The target is 5-hydroxyisourate hydrolase from Glomeromycetes: MSTSRGPITCHVLDSSRGMPGKNIQVRLELREYSDNFDEQTETWKVVGQTYTNDDGRCPNLVSSDYKITLNNNSNANAIFRITFYTSKYFNELGQKSFYPYVQVIFEITDPNQHYHVPLLISPFSYTTYRGS

The starting design was a 94-residue minibinder: GEPLSEELVARIRAAQIALAEEILRFARANNDAIVVQVDAVAGRVTMTVNPDGSVDVTFDPSLGPSNITEENAEQIIRDHEATARIFRAERERQ

Folding the sequences together gives this model.
């Protein structure tokens, strides 16, 4: 039986130590459409929340049957935000991080693709990149 | 606090660029286009591979944190260099 993954996954590497960023809380949110169309009133719905495992991955960030929903009312793409709670991770290692948390905001145009969001962290920098 | 010296800022930027280049080399085997974003004290480096294979590089100094010590800045350089080595080693294992 193959292991199914949800359409949105992530992976955290602690680049200051060359090790997985394990036991980091990760929250995935979907931006909600507002009838007022006012960016100052945008709201976010939590669609998944978990902790990274020993490999720094979130296999269950969303379930494998989660369906990405585009905003049908405006034909707009779906906008997601992943929040990585990295400050607590570094604090437990006796280090101070510049970032209280790291957020990566991305847009999905094809709801049938898989989207993987890697994050490399250190106390004073982070790096993300997007491939297929 | 005292601003970082221009030399140290330049070293951080160079390390950011070198890291982004290694990540890009690692990722290009899988994609026609990719974006790499490295955020650190000197600002944000973004590299984007266009469909024709050319690379756009931007640097936005206004996105960098301020008020860090020289030791923190040197740690950033070491971290970027170590991370670049990881990506290079992983690419070479392919």
């Amino acid at each position: 039986m193959s292991t199914s993954r949800g359409p949105i996954t992530c992976h955290v590497l602690d680049s200051s130590r060359g090790m997985p960023g394990k036991n980091i809380q990760v929250r995935l949110e979907l931006r909600e459409y507002s009838d007022n169309f006012d960016e100052q009133t945008e709201t976010w719905k939590v669609v998944g929340q978990t902790y990274t495992n020993d490999d720094g991955r979130c296999p269950n960030l969303v379930s494998s049957d989660y369906k990405i929903t585009l905003n049908n009312n405006s034909n707009a793409n779906a906008i997601f935000r992943i929040t990585f709670y990295t400050s607590k991770y570094f604090n437990e290692l006796g280090q101070k991080s510049f970032y209280p948390y790291v957020q990566v905001i991305f847009e999905i145009t094809d709801p049938n693709q898989h989207y993987h969001v890697p994050l490399l962290i250190s106390p004073f920098s982070y790096t993300t990149y997007r491939g297929s | 606090g005292e601003p970082l010296s221009e030399e140290l800022v330049a070293r951080i930027r160079a390390a950011q660029i070198a890291l982004a280049e290694e990540i890009l080399r690692f990722a290009r085997a899988n994609n026609d286009a990719i974006v790499v974003q490295v955020d650190a004290v000197a600002g944000r480096v973004t590299m984007t591979v266009n469909p024709d294979g050319s690379v756009d590089v931007t640097f936005d100094p206004s996105l960098g944190p301020s008020n860090i010590t020289e030791e923190n800045a040197e740690q950033i350089i070491r971290d970027h260099e170590a991370t670049a080595r990881i990506f290079r080693a992983e690419r070479e294992r392919q």

The binder's first strand paired with the target strand running through Tyr126 and Thr128. Around that seam, binder side chains rested against the target's Phe98, Phe124 and Tyr129, while the binder's second helix reached a target loop at Ser15 and Ser16. Every structure and outcome here was computed, and none was measured in an assay.

Round 1 changed aspartate 39 to asparagine and alanine 40 to glycine, and the prediction placed the pair above the starting design. On the binder's first strand, Asn39 kept the backbone pairing with target Tyr126, traded a hydrogen bond to that residue for one to its backbone, and added a backbone hydrogen bond to target Ser125. Gly40 gave up alanine's packing on Ser125. An amide can donate hydrogen bonds where a carboxylate cannot, which may have helped, though neither change was tested alone. This became the parent, the design on which further changes were built.

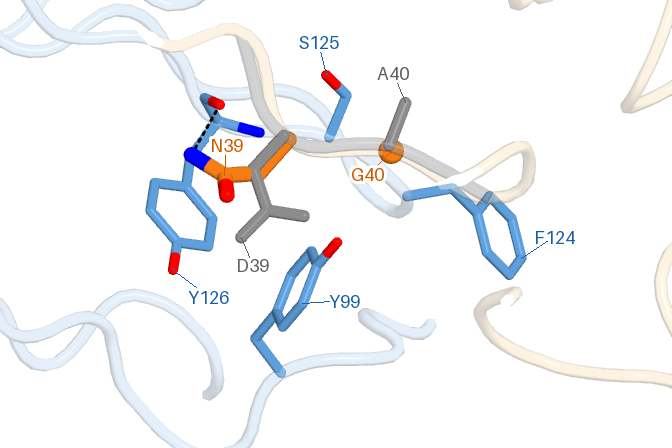
Aspartate 39 to asparagine and alanine 40 to glycine, with old side chains gray, new ones orange, and target Tyr99, Phe124, Ser125 and Tyr126 blue. The close-ups each come from a single predicted structure, whose polar contacts are dashed; some don't hold up in repeat predictions, and the text doesn't count them.

In round 2, proline 65 to valine was expected to strengthen binding. In this binder loop, proline had touched target Phe98 and Phe124, while valine touched only Phe98. The contacts don't explain the gain, though the loop may have relaxed without proline's ring. Val65 was kept.

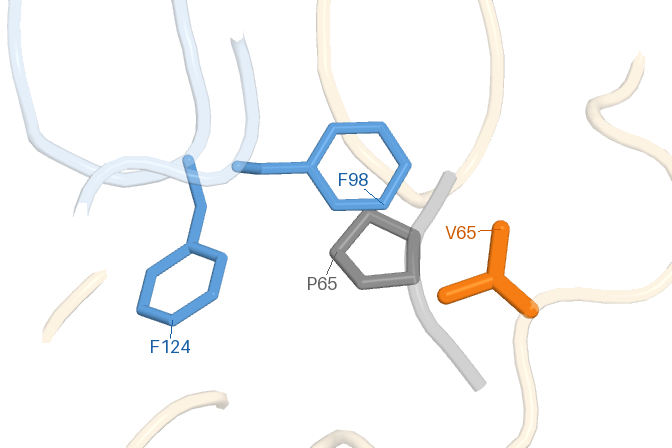
Proline 65 to valine, beside target Phe98 and Phe124.

Round 3 combined asparagine 39 to phenylalanine with phenylalanine 87 to tryptophan, and the upshot was far worse predicted binding. Phe39 kept the strand pairing but lost asparagine's other hydrogen bonds. On the second helix, Trp87 left target Leu120 and Tyr129 for Ser15, perhaps because it was too large for the old spot. Neither change stayed.

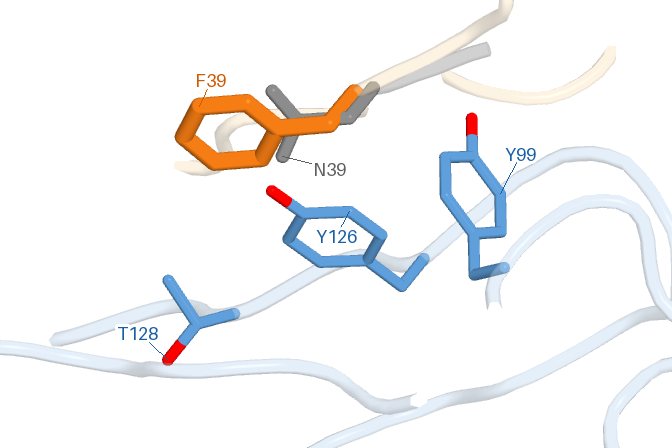
Asparagine 39 to phenylalanine, with target Tyr99, Tyr126 and Thr128.

With aspartate 32 to histidine, valine 36 to methionine and asparagine 39 to leucine in round 4, the modelled complex was far less stable than the parent's. Loop residue 32 remained peripheral, but Met36 lost valine's hold on target Tyr129, and backbone bonds to target Tyr126 and Arg130 disappeared. The strand seemed to have slipped, and the set was dropped.

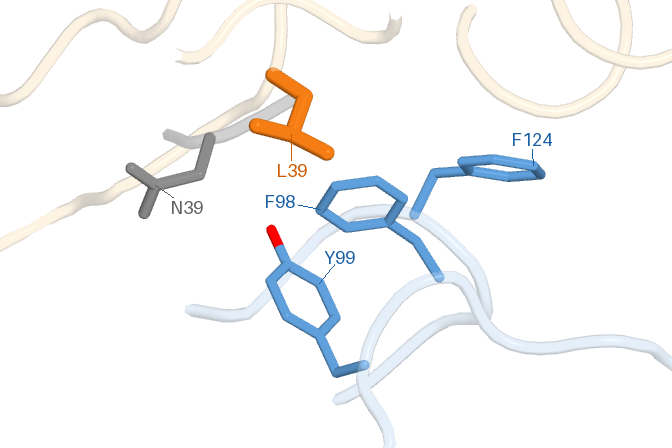
Asparagine 39 to leucine near target Phe98, Tyr99 and Phe124, with the old binder overlaid on the new pose.

Round 5 tried aspartate 79 to leucine alone, which the prediction put far below the parent. Both side chains, on the second helix, only grazed target Ser16 and Ser122, so the contacts say little. Possibly a greasy group was unwelcome among those hydroxyls. Asp79 stayed.

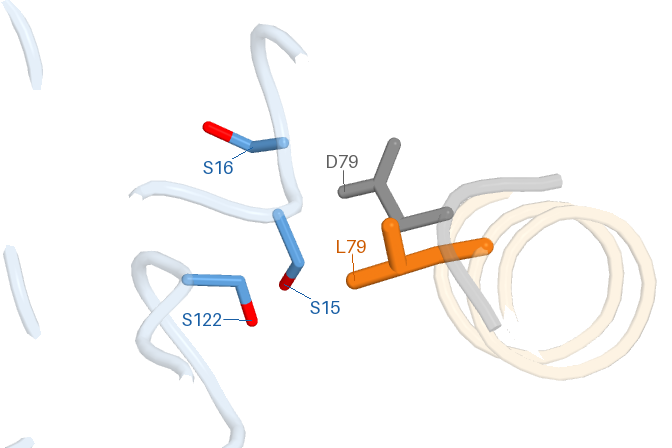
Aspartate 79 to leucine, near target Ser15, Ser16 and Ser122.

Round 6 brought aspartate 32 to leucine, aspartate 79 to leucine and isoleucine 86 to valine, and the forecast was much weaker binding. The original residues had only brushed the target, yet the variant could not be placed reliably and was discarded. Leu79 was a suspect, having already hurt alone.

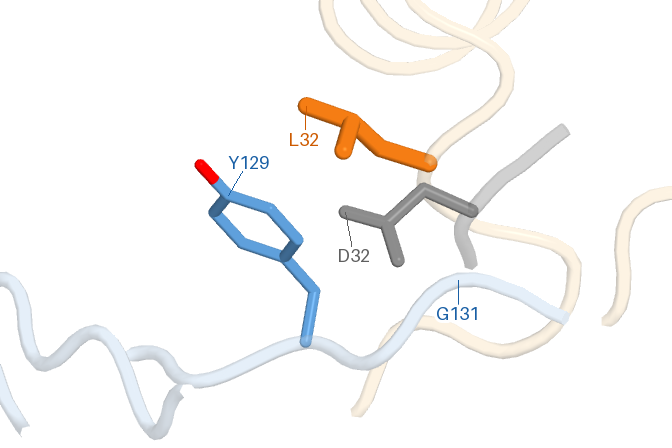
Aspartate 32 to leucine, with target Tyr129 and Gly131.

For threonine 83 to glutamine in round 7, the computed verdict was far poorer binding. Threonine had nestled against target Ser15 from the second helix. Glutamine hydrogen-bonded to target Ser15 and Ser122, but the binder lost contacts from Asn39 to Ser125, Ile68 to Phe124 and Phe87 to Tyr129. The longer side chain may have won local bonds by displacing the wider interface, and it was not kept.

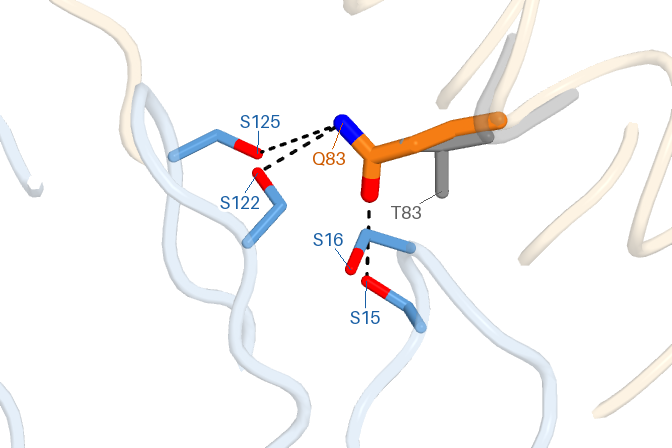
Threonine 83 to glutamine among target Ser15, Ser16, Ser122 and Ser125, with the old binder overlaid on the new pose.

Once round 8 changed alanine 27 to valine, the complex was predicted to be less stable. Either residue on the first helix met target Tyr129, but with valine, binder Ile34 lost its backbone bond to target Arg130. The extra bulk may have nudged the strands apart, and alanine remained.

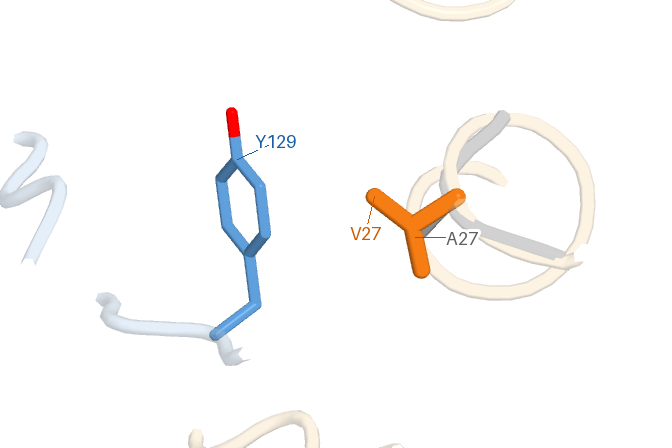
Alanine 27 to valine, against target Tyr129.

Round 9 changed valine 36 to leucine, valine 41 to leucine and aspartate 79 to serine, landing far below the parent in the predictions. Leu36 added target Thr127 to its contacts and Leu41 added target Tyr99, while Ser79 only skimmed target Phe124. Meanwhile, binder Ile23 came off Tyr129 and Ile68 came off Phe124. The leucines may have crowded out their neighbors, though losing Asp79 could also have mattered. None was retained.

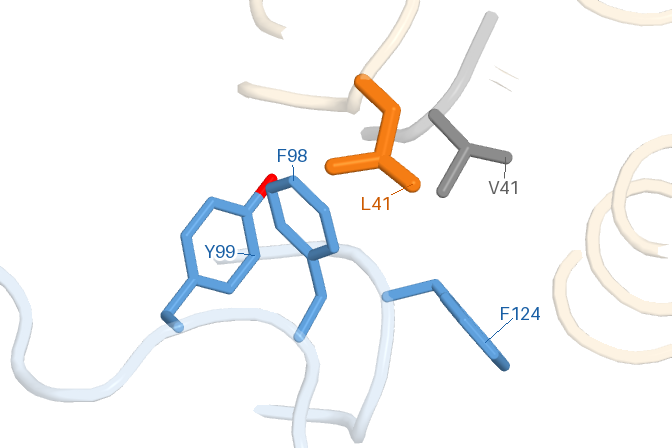
Valine 41 to leucine, with target Phe98, Tyr99 and Phe124.

In round 10, valine 41 to methionine was expected to weaken binding. This loop residue still lay against target Phe98 and Phe124, but binder Val38 lost target Thr127 and Ile68 again lost Phe124. New hydrogen bonds from the second helix apparently did not compensate, so the compact valine stayed.

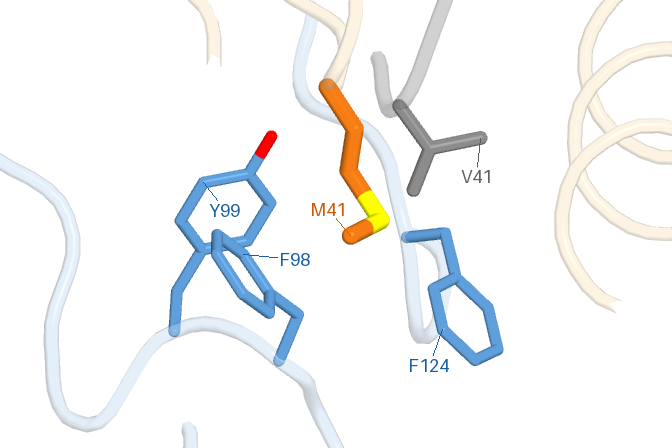
Valine 41 to methionine, with target Phe98, Tyr99 and Phe124.

Round 11 joined isoleucine 34 to threonine, aspartate 79 to leucine and phenylalanine 87 to tyrosine, and the result was far worse modelled binding. Thr34 stayed paired with target Arg130 but exchanged packing on Gly131 for a hydrogen bond to the Ser132 backbone. Binder Tyr87 kept target Leu120 and swapped Tyr129 for Leu13. With the loosely contacting Leu79 present again, the other two could not be judged separately. The parent stood.

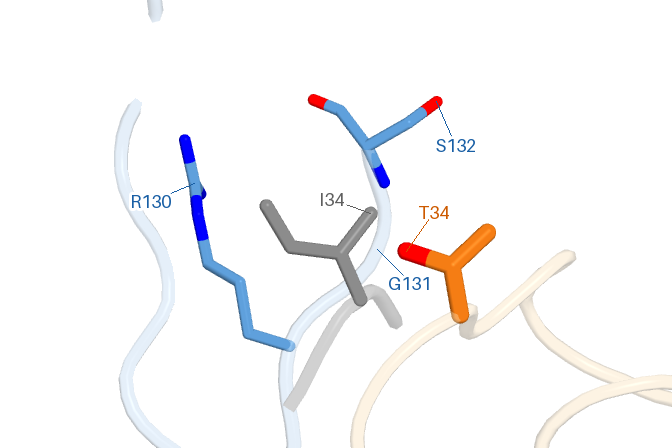
Isoleucine 34 to threonine, beside target Arg130, Gly131 and Ser132.

Given asparagine 72 to glutamine, glutamate 81 to arginine and isoleucine 86 to arginine in round 12, the complex was predicted to be more stable. All three sat on the second helix. Gln72 still leaned on target Phe124, and residue 81 made no lasting target contact before or after. Where isoleucine had hardly reached target Gly18, Arg86 lay against it and hydrogen-bonded to the Ser15 backbone, which binder Thr83 now bonded too. Arginine's long reach and hydrogen-bond donors plausibly suit that loop, but its effect was not isolated. All three were carried forward.

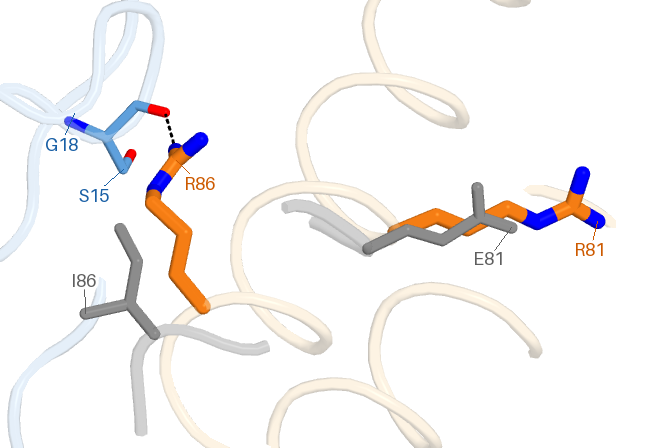
Isoleucine 86 to arginine and glutamate 81 to arginine, with target Ser15 and Gly18.

Round 13 paired valine 36 to serine with glutamine 37 to phenylalanine, which the prediction ranked far below the new parent. Val36 had covered target Tyr129, and Gln37 had paired with target Thr128. No dependable arrangement emerged for the variant, so lost hydrophobic packing is only a possible cause. Both changes were dropped.

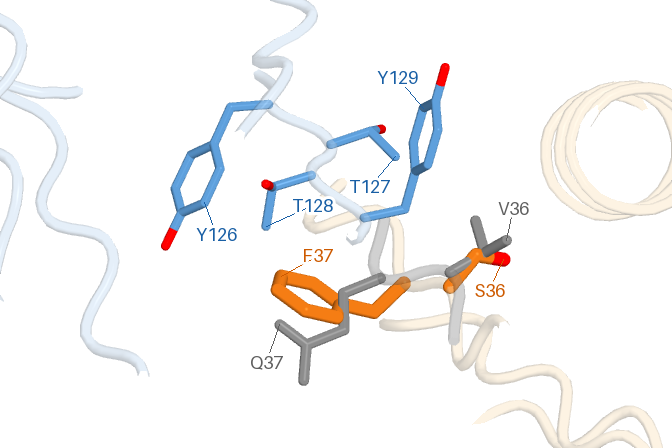
Glutamine 37 to phenylalanine and valine 36 to serine, along target Tyr126 through Tyr129.

Round 14 tried isoleucine 34 to asparagine, asparagine 39 to serine and isoleucine 76 to phenylalanine, and the expectation was much weaker binding. Asn34 lost the pairing with target Arg130, and Ser39 lost asparagine's extra bond to the target's Tyr126 backbone. Phe76 spread from target Phe124 onto Ser125, while binder Val41 lost both its aromatic partners. Any of these could have contributed, and the set was rejected.

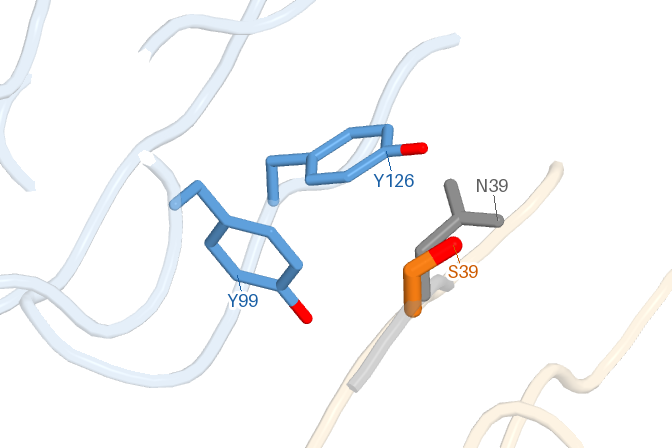
Asparagine 39 to serine, near target Tyr99 and Tyr126.

Round 15 changed glutamine 37 to serine, valine 38 to tyrosine and valine 41 to lysine, and the bottom line was far worse predicted binding. The originals had engaged target Thr128, Thr127 and the Phe98 and Phe124 pair, respectively. The variant gave no trustworthy structure and was set aside. A large ring in the seam or a charge among aromatics may have been hard to accommodate.

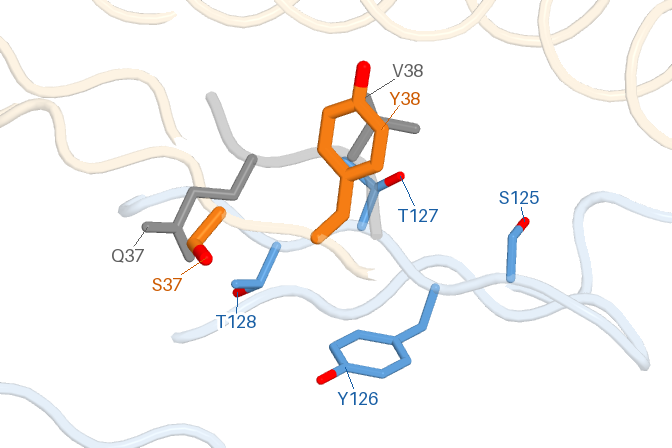
Valine 38 to tyrosine and glutamine 37 to serine, along target Ser125 through Thr128.

With isoleucine 76 to valine in round 16, the modelled complex was about as stable as before. The shorter helix residue still reached target Phe124, although binder Val41 lost target Phe98. The missing methyl group seemed to matter little, and the parent was retained.

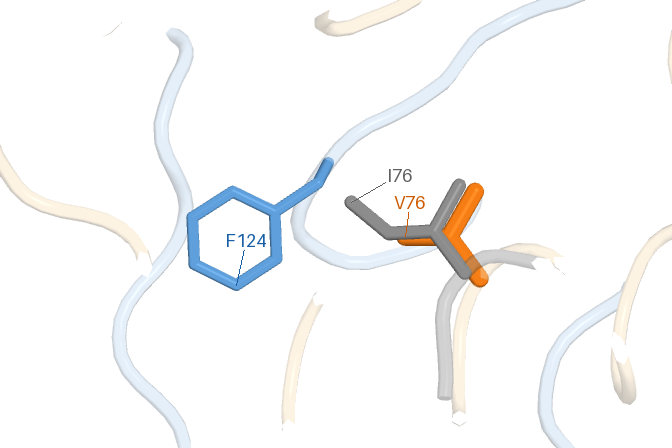
Isoleucine 76 to valine, against target Phe124.

The best design came from round 12 and carried Asn39, Gly40, Val65, Gln72, Arg81 and Arg86. It was predicted to bind far better than the start, with a confidently modelled interface: GEPLSEELVARIRAAQIALAEEILRFARANNDAIVVQVNGVAGRVTMTVNPDGSVDVTFDPSLGVSNITEEQAEQIIRDHRATARRFRAERERQ

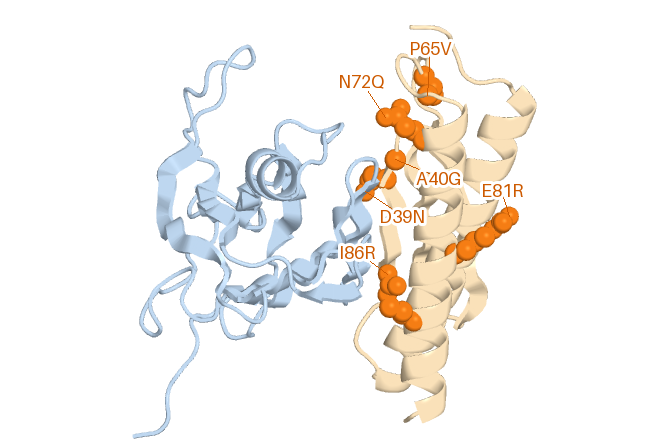
The final complex, with the target pale blue, the binder pale orange, and side chains that differ from the start as orange spheres.

Against this target, the predictions favor a binder strand, residues 34 to 39, whose backbone pairs with target Arg130, Thr128 and Tyr126, with asparagine at 39 supplying extra hydrogen bonding. They favor closely fitted hydrophobic groups on either side: binder Ile23, Ala27, Val36 and Phe87 around target Tyr129, Val38 on Thr127, and binder Val41, Ile68 and isoleucine or valine at 76 around target Phe124. Valine is preferred to proline at binder position 65. Facing the target's Ser15 loop, they favor the polar set of Asp79, Thr83 and Arg86.

The clearest things to avoid are leucine at 79, glutamine at 83, and added bulk at 27 or 41, along with combinations that disturb the strand pairing. Several variants gained a local contact while losing others and fared worse, so a new contact is best judged by what happens to the whole predicted interface.